# Mutating a minibinder against ribosomal protein uS5

The target was small ribosomal subunit protein uS5 from Magnetococcus marinus.

Target sequence: MSQREKKNQEAVYESESEFIEKLVAIKRTAKVVKGGSRFNFSAIVVVGDGKGSVGYGLGKAKEVPEAIRKATDQAQKQMIKVEIKDGRTIFHETIGRFGAGNVVLRPASAGTGIIAGGSMRPIFEAIGISDVLAKSTGTSNPHNLIKATFAALQNISPPKRVAAKRGLAAKNVRIRD

Starting binder: GDDDDSGPLSKEKTEEEGGFKNAKELLKYIKKHGYKEAAKEILKKVPDPAKVLRLLFKMIGEHPGIDESKFENLINLLIEKYNEAKYEEYKKKQ

Predicted starting complex, target first:
Amino acid sequence: MSQREKKNQEAVYESESEFIEKLVAIKRTAKVVKGGSRFNFSAIVVVGDGKGSVGYGLGKAKEVPEAIRKATDQAQKQMIKVEIKDGRTIFHETIGRFGAGNVVLRPASAGTGIIAGGSMRPIFEAIGISDVLAKSTGTSNPHNLIKATFAALQNISPPKRVAAKRGLAAKNVRIRD
Amino acid sequence: GDDDDSGPLSKEKTEEEGGFKNAKELLKYIKKHGYKEAAKEILKKVPDPAKVLRLLFKMIGEHPGIDESKFENLINLLIEKYNEAKYEEYKKKQ
Repeated sequence: MSQREKKNQEAVYESESEFIEKLVAIKRTAKVVKGGSRFNFSAIVVVGDGKGSVGYGLGKAKEVPEAIRKATDQAQKQMIKVEIKDGRTIFHETIGRFGAGNVVLRPASAGTGIIAGGSMRPIFEAIGISDVLAKSTGTSNPHNLIKATFAALQNISPPKRVAAKRGLAAKNVRIRD
Repeated sequence: GDDDDSGPLSKEKTEEEGGFKNAKELLKYIKKHGYKEAAKEILKKVPDPAKVLRLLFKMIGEHPGIDESKFENLINLLIEKYNEAKYEEYKKKQ
């Protein structure tokens, strides 16, 4: 009885569990299709390597576990790299905005811990920041708060011309308004 | 008032899957005791947070008149439980 025949049970190749995964939000969505109204679920997931790399993803599916898996896959493909000061905090105060969300991040001394609202805390845990002060205003929508937090994080270090995606470096920023 | 929740104890003793059998029972409990007490009851026995989340969203989806915002606190608590389990799993593989 080979394990290859039990692929369903052995689909755990979580050897990539090197990534920290944090589910941030799950929401029901209604979608109108040819056959009428159907309910999908959307999930927001944050992943990180605990060493300055972090990403978030959105997944939609008919079932919650599938939406989470899709969001996780997307997050792993859309990671940014942020320089972490002393392996525990950020270099300077930064602000990020998205929609009605407004986030301010400030460095913190060793031992302070992560002082952040619930939707932001998973991001710092995944990226590997252990000391930070984060404040949000404007909205409690997790979607906007996560995007605002990522915007703030991207302002910390100079944009690196990472060879991400090979060959798409010329249009990395589509500030279309 | 009386903060005692003993009145609806019969529901607790009939459930073996960590509180509530279906969405109707959960909704009835919330209306009588409030979301805070319902969240405590649900969180007492959450061996599989993903399963509980799936049930909750099924209930919300089947009742379009339900104000989804009334369940935000419960959903967030269940998400926290899910993340705790995933993080423990991550730490084990380290």

All structures and binding outcomes here were computed, and none was measured.

## Step 1: E17P, F57Y, N73L

In the starting binder, the first reference, Phe57 on helix 3 lay against target Ile26, Lys27, Arg28 and Phe41. Binder Glu17 and Asn73 made no steady target contact. Incorporating these mutations left predicted affinity about the same, so the reference stayed.

Tyr57 kept only target Arg28 and Phe41, but new contacts elsewhere, including binder Ala50 against target Val64 and Pro65, may have compensated.

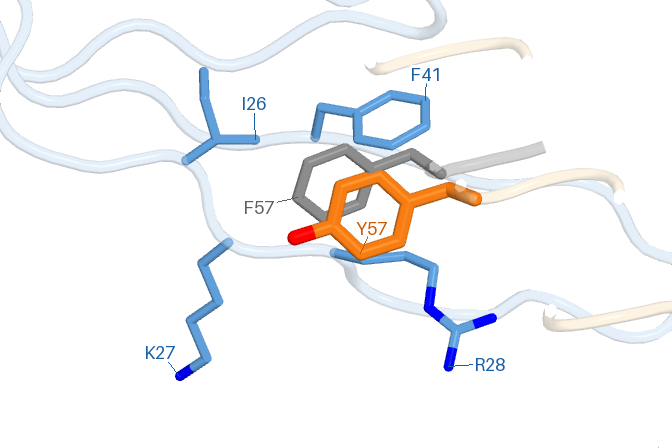
F57Y, with the old side chain gray, the new one orange, and target Ile26, Lys27, Arg28 and Phe41 blue. Throughout, dashed lines are the polar contacts of just the one model drawn; only those that persist from model to model count as bonds in the text.

## Step 2: N83I, Y87Q

On binder helix 4, Asn83 touched target Lys22 and Leu23 and hydrogen-bonded to the Leu23 backbone, while Tyr87 rested on target Ile20. Carrying both mutations, the binder was predicted to bind far worse than the reference and was dropped.

No reliable pose emerged. Isoleucine's side chain cannot hydrogen-bond to a strand backbone, making N83I the likelier culprit, though it was not isolated.

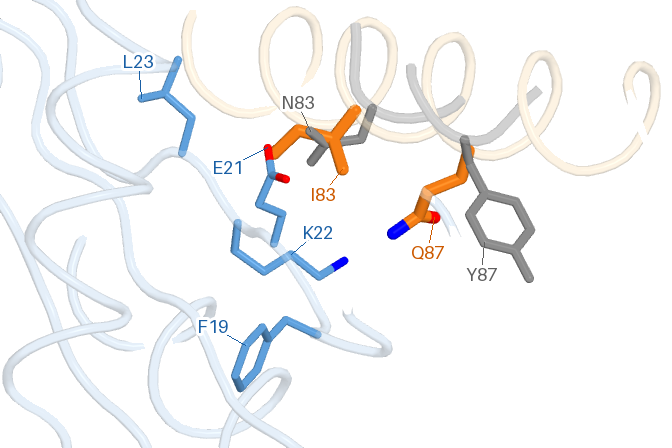
N83I and Y87Q near target Glu21, Lys22 and Leu23, old binder overlaid on the new pose.

## Step 3: F57L, K58N, Y87Q

Binder Phe57 covered the target patch around Ile26 and Phe41, Lys58 had no steady partner, and Tyr87 touched target Ile20. My read of the prediction: probably a gain in affinity. This became the reference.

The pose shifted. Leu57 kept target Ile26, Lys27 and Phe41, Asn58 hydrogen-bonded to target Arg28, and Gln87 only grazed target Lys22. A smaller hydrophobe may have let helix 3 settle better, but no single mutation could be credited.

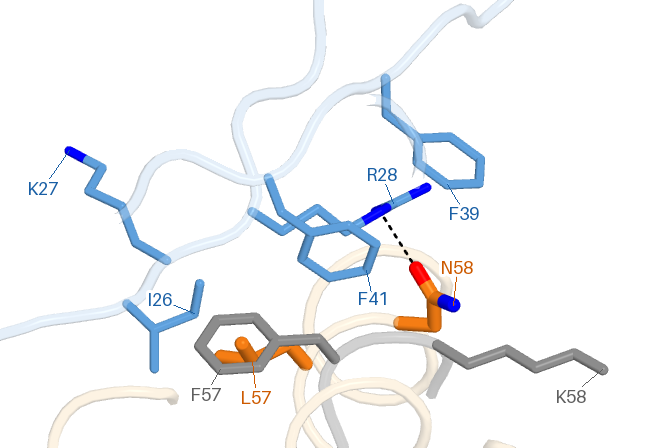
F57L and K58N with target Ile26, Lys27, Arg28 and Phe41.

## Step 4: E62Q, I75W, I79E

Binder Ile79 sat on target Leu23, Ala25 and Ile26, while Glu62 brushed target Arg28 and Ile75 brushed target Ile26. Relative to the reference, these mutations made the modelled interaction far weaker and were discarded.

The binder could not be placed confidently. A charge on that hydrophobic patch was plausibly costly, and the tryptophan may have added crowding.

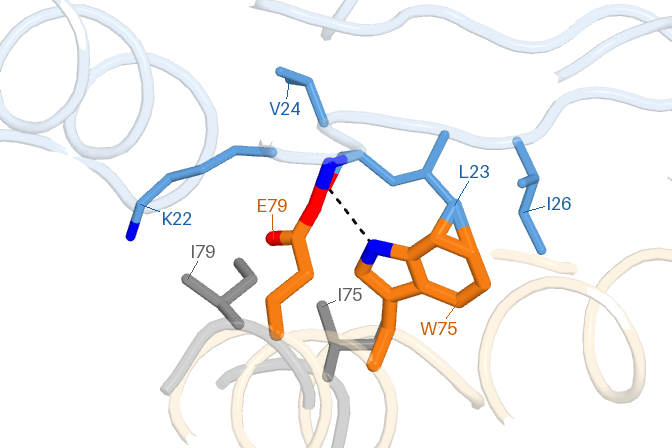
I79E and I75W near target Leu23, Val24 and Ile26, old binder overlaid.

## Step 5: L53K, N58V, Y90S

Binder Leu53 touched target Ile26, Asn58 bonded to target Arg28, and Tyr90 leaned on target Glu18. This variant badly underperformed the reference in predicted binding and was set aside.

Its placement was too uncertain to assign contacts. I suspected the lysine, which put a charge where leucine had met a hydrophobic side chain.

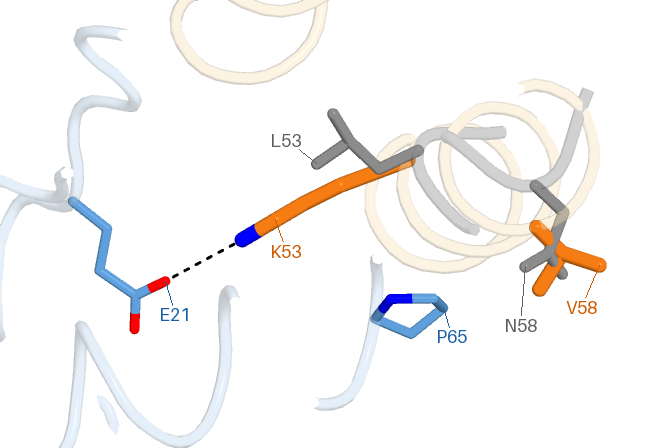
N58V and L53K with target Glu21 and Pro65, old binder overlaid.

## Step 6: N58V, I79R

Binder Asn58 bonded to target Arg28, and Ile79 covered target Leu23, Ala25 and Ile26. Incorporating this pair was predicted to reduce affinity, so the reference held.

Val58 met target Phe39 and Phe41 instead of Arg28. Arg79 kept the old contacts and hydrogen-bonded to the backbone of target Leu23 and Val24. Those bonds perhaps failed to repay partly burying a charge and losing the Asn58 bond.

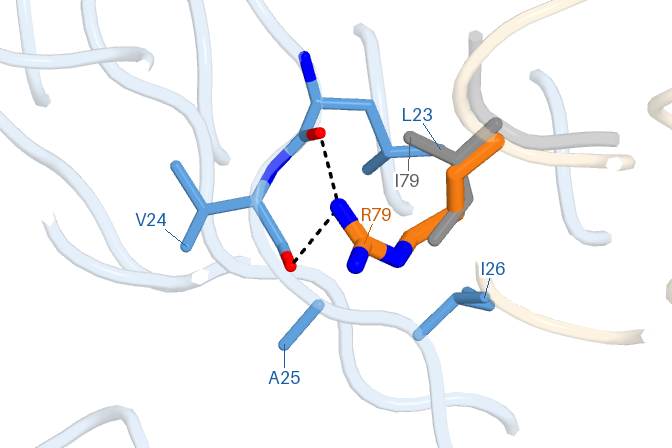
I79R with target Leu23, Val24, Ala25 and Ile26.

## Step 7: L57D, N58T

Binder Leu57 lay on target Ile26, Lys27 and Phe41, beside Asn58 and its bond to target Arg28. Carrying these mutations, the binder was expected to bind worse than the reference and was not kept.

In a shifted pose, Asp57 touched target Phe41 and Val64, Thr58 found no steady partner, and binder Leu53 left target Ile26. Aspartate was probably too short and polar to cover that strand.

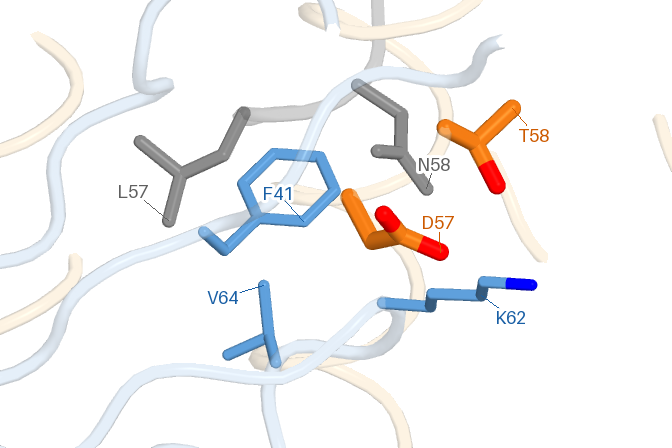
L57D and N58T with target Phe41, Lys62 and Val64, old binder overlaid.

## Step 8: L57I, N83R

Binder Leu57 contacted target Ile26, Lys27 and Phe41, while Asn83 held target Lys22 and Leu23. Against the reference, the pair made the computed interaction much weaker and was rejected.

The binder docked differently, with Ile57 on target Phe39 and Phe41. Arg83 still bonded to the target Leu23 backbone but lost Lys22. Either isoleucine's branching or arginine's length could have spoiled the fit.

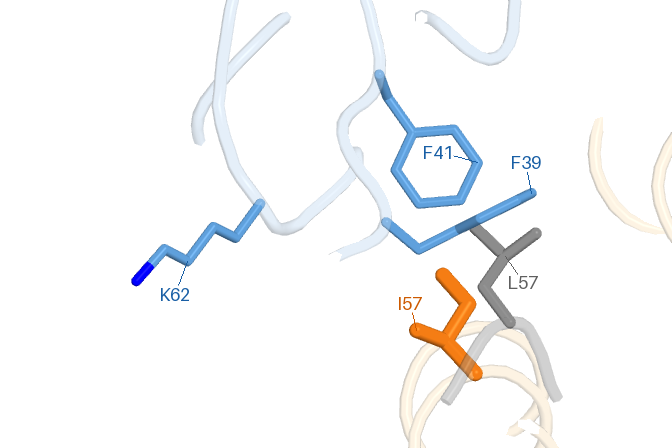
L57I with target Phe39, Phe41 and Lys62, old binder overlaid.

## Step 9: R54E, N58E

Binder Arg54 formed a salt bridge with target Glu63 and touched target Phe41 and Val64; Asn58 bonded to target Arg28. My read here was a probable gain in predicted affinity, and this became the reference.

Glu54 stayed against the same residues, trading the salt bridge for a hydrogen bond to the target Val64 backbone. Glu58 rested on target Phe41, and binder Tyr90 regained target Phe19 and Ile20. Carboxylates suit exposed backbone amides at the start of a helix, where Val64 sat, which may explain the gain.

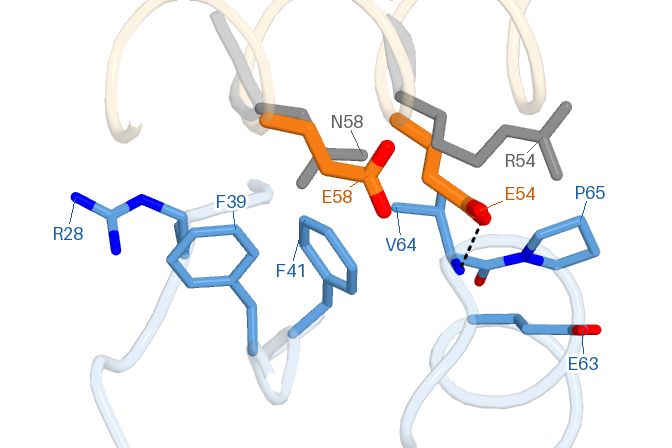
R54E and N58E with target Arg28, Phe41, Glu63 and Val64.

## Step 10: E58N, E62D

Binder Glu58 touched target Phe41, and Glu62 had no lasting contact. This variant roughly matched the reference in predicted binding and did not replace it.

Asn58 hydrogen-bonded to target Arg28 and Asp62 formed a salt bridge with it, while binder Tyr90 lost target Phe19 and Ile20. Polar bonds to Arg28 perhaps earned little because water competes for them.

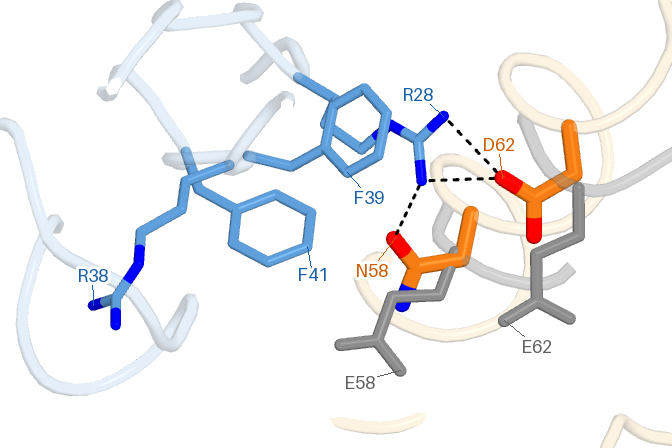
E58N and E62D with target Arg28, Arg38, Phe39 and Phe41.

## Step 11: E54W, K86H

Binder Glu54 bonded to the target Val64 backbone, and Lys86 lay against target Glu21. Incorporating these mutations cut predicted affinity sharply, so neither was kept.

No trustworthy pose resulted. Tryptophan probably could not fit or replace glutamate as an acceptor, and histidine would have removed most of the positive charge facing target Glu21.

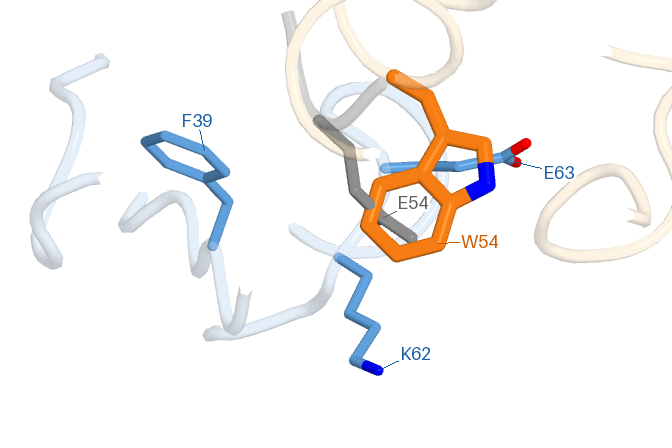
E54W with target Phe39, Lys62 and Glu63, old binder overlaid.

## Step 12: K24E, V52A

Neither binder Lys24 on helix 1 nor Val52 on helix 3 steadily touched the target. Carrying both mutations, the binder was predicted to bind better than the reference and took its place.

The new residues made no steady contact either, so the contacts did not explain this result.

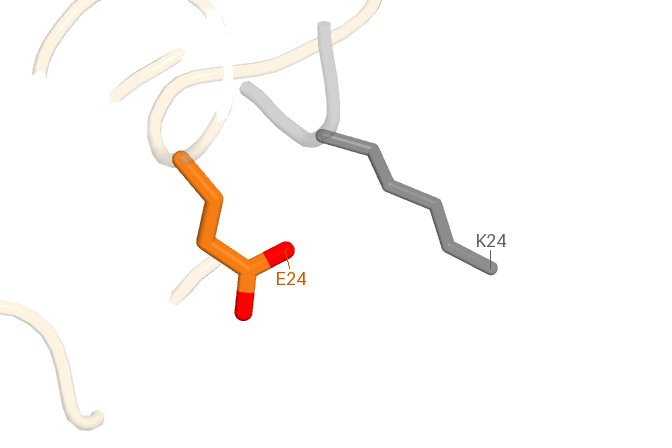
K24E, old binder overlaid, with no target residue close enough to draw.

## Step 13: N83E, K93N

Binder Asn83 held target Lys22 and Leu23, while Lys93 skimmed target Tyr13 and Ser17. Relative to the reference, these mutations greatly weakened the modelled interaction and were dropped.

The pose moved, and Asn93 had no steady partner. Glu83 kept a hydrogen bond to the target Leu23 backbone but lost the packing, suggesting that the bond alone was not enough.

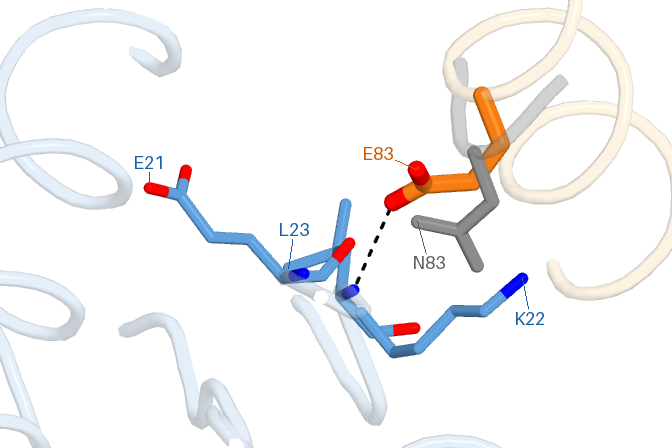
N83E with target Glu21, Lys22 and Leu23.

## Step 14: Y82V, Y90H

Binder Tyr82 touched target Leu23 and Ile68, and Tyr90 covered target Glu18, Phe19 and Ile20. My read of the computed result: probably no real difference. The reference stayed.

Val82 kept target Leu23. His90 kept target Phe19 and Ile20 and hydrogen-bonded to the Phe19 backbone. Enough packing apparently survived with the smaller side chains.

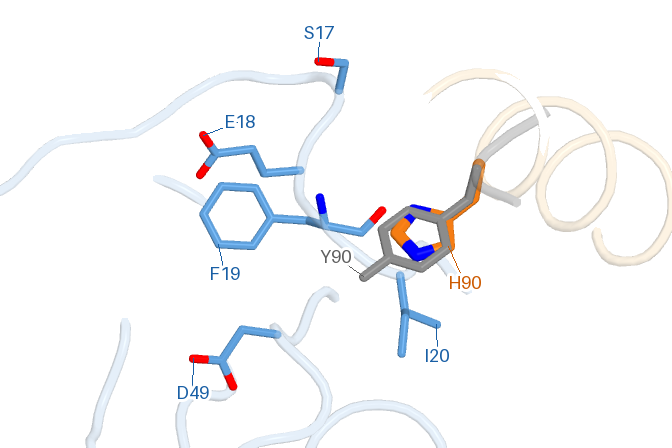
Y90H with target Glu18, Phe19 and Ile20.

## Step 15: I79V, N83Y, Y90L

Binder Ile79 touched target Leu23 and Ile26, Asn83 bonded to the target Leu23 backbone, and Tyr90 spanned target Glu18 to Ile20. This variant fell far short of the reference in predicted binding and was discarded.

The pose shifted. Val79 kept only target Leu23, Tyr83 turned to target Glu21 and Ile68, and Leu90 moved to target Ser15. Tyrosine was likely too large for asparagine's place against the strand.

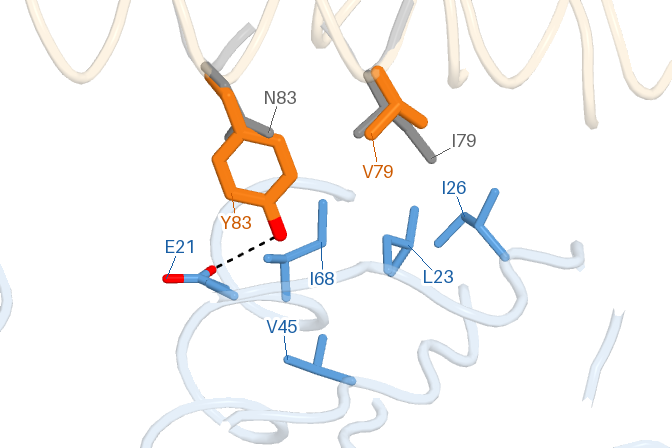
N83Y and I79V with target Glu21, Leu23, Ile26 and Ile68, old binder overlaid.

## The best design and what the predictions favored

The step 12 design ranked highest, with far better predicted binding than the start. It carried K24E, V52A, R54E, F57L, K58E and Y87Q.

Final binder: GDDDDSGPLSKEKTEEEGGFKNAEELLKYIKKHGYKEAAKEILKKVPDPAKALELLLEMIGEHPGIDESKFENLINLLIEKYNEAKQEEYKKKQ

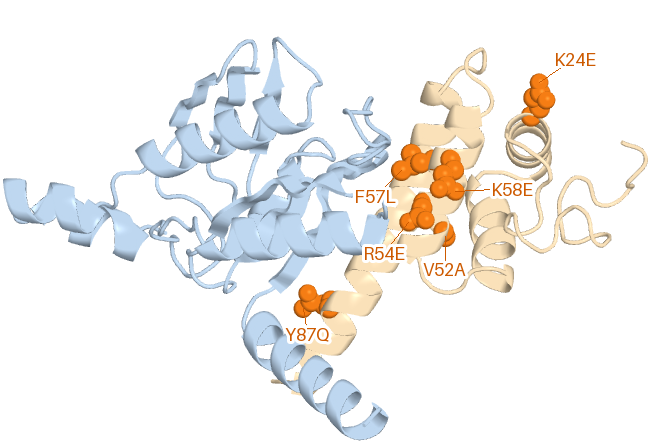
The final complex, target pale blue and binder pale orange, with side chains that differ from the start as orange spheres.

Mutations always came in groups, so the preferences at each position are inferences. On binder helix 3, the predictions favored leucines at 53 and 57 over target Ile26, with Leu57 also reaching target Phe41, and glutamate at 54 against the target Val64 backbone. On helix 4, they favored hydrophobic Ile79 on target Leu23 and Ile26, and compact, polar Asn83 both packing and bonding to the target Leu23 backbone. Every variant replacing Asn83 fared far worse. Binder Lys86 supplied a salt bridge to target Glu21, while binder positions 58, 82 and 90 tolerated some change.

The predictions argued against charges at binder positions 53, 57 and 79, tryptophan at 54, and trading snug packing for extra polar bonds.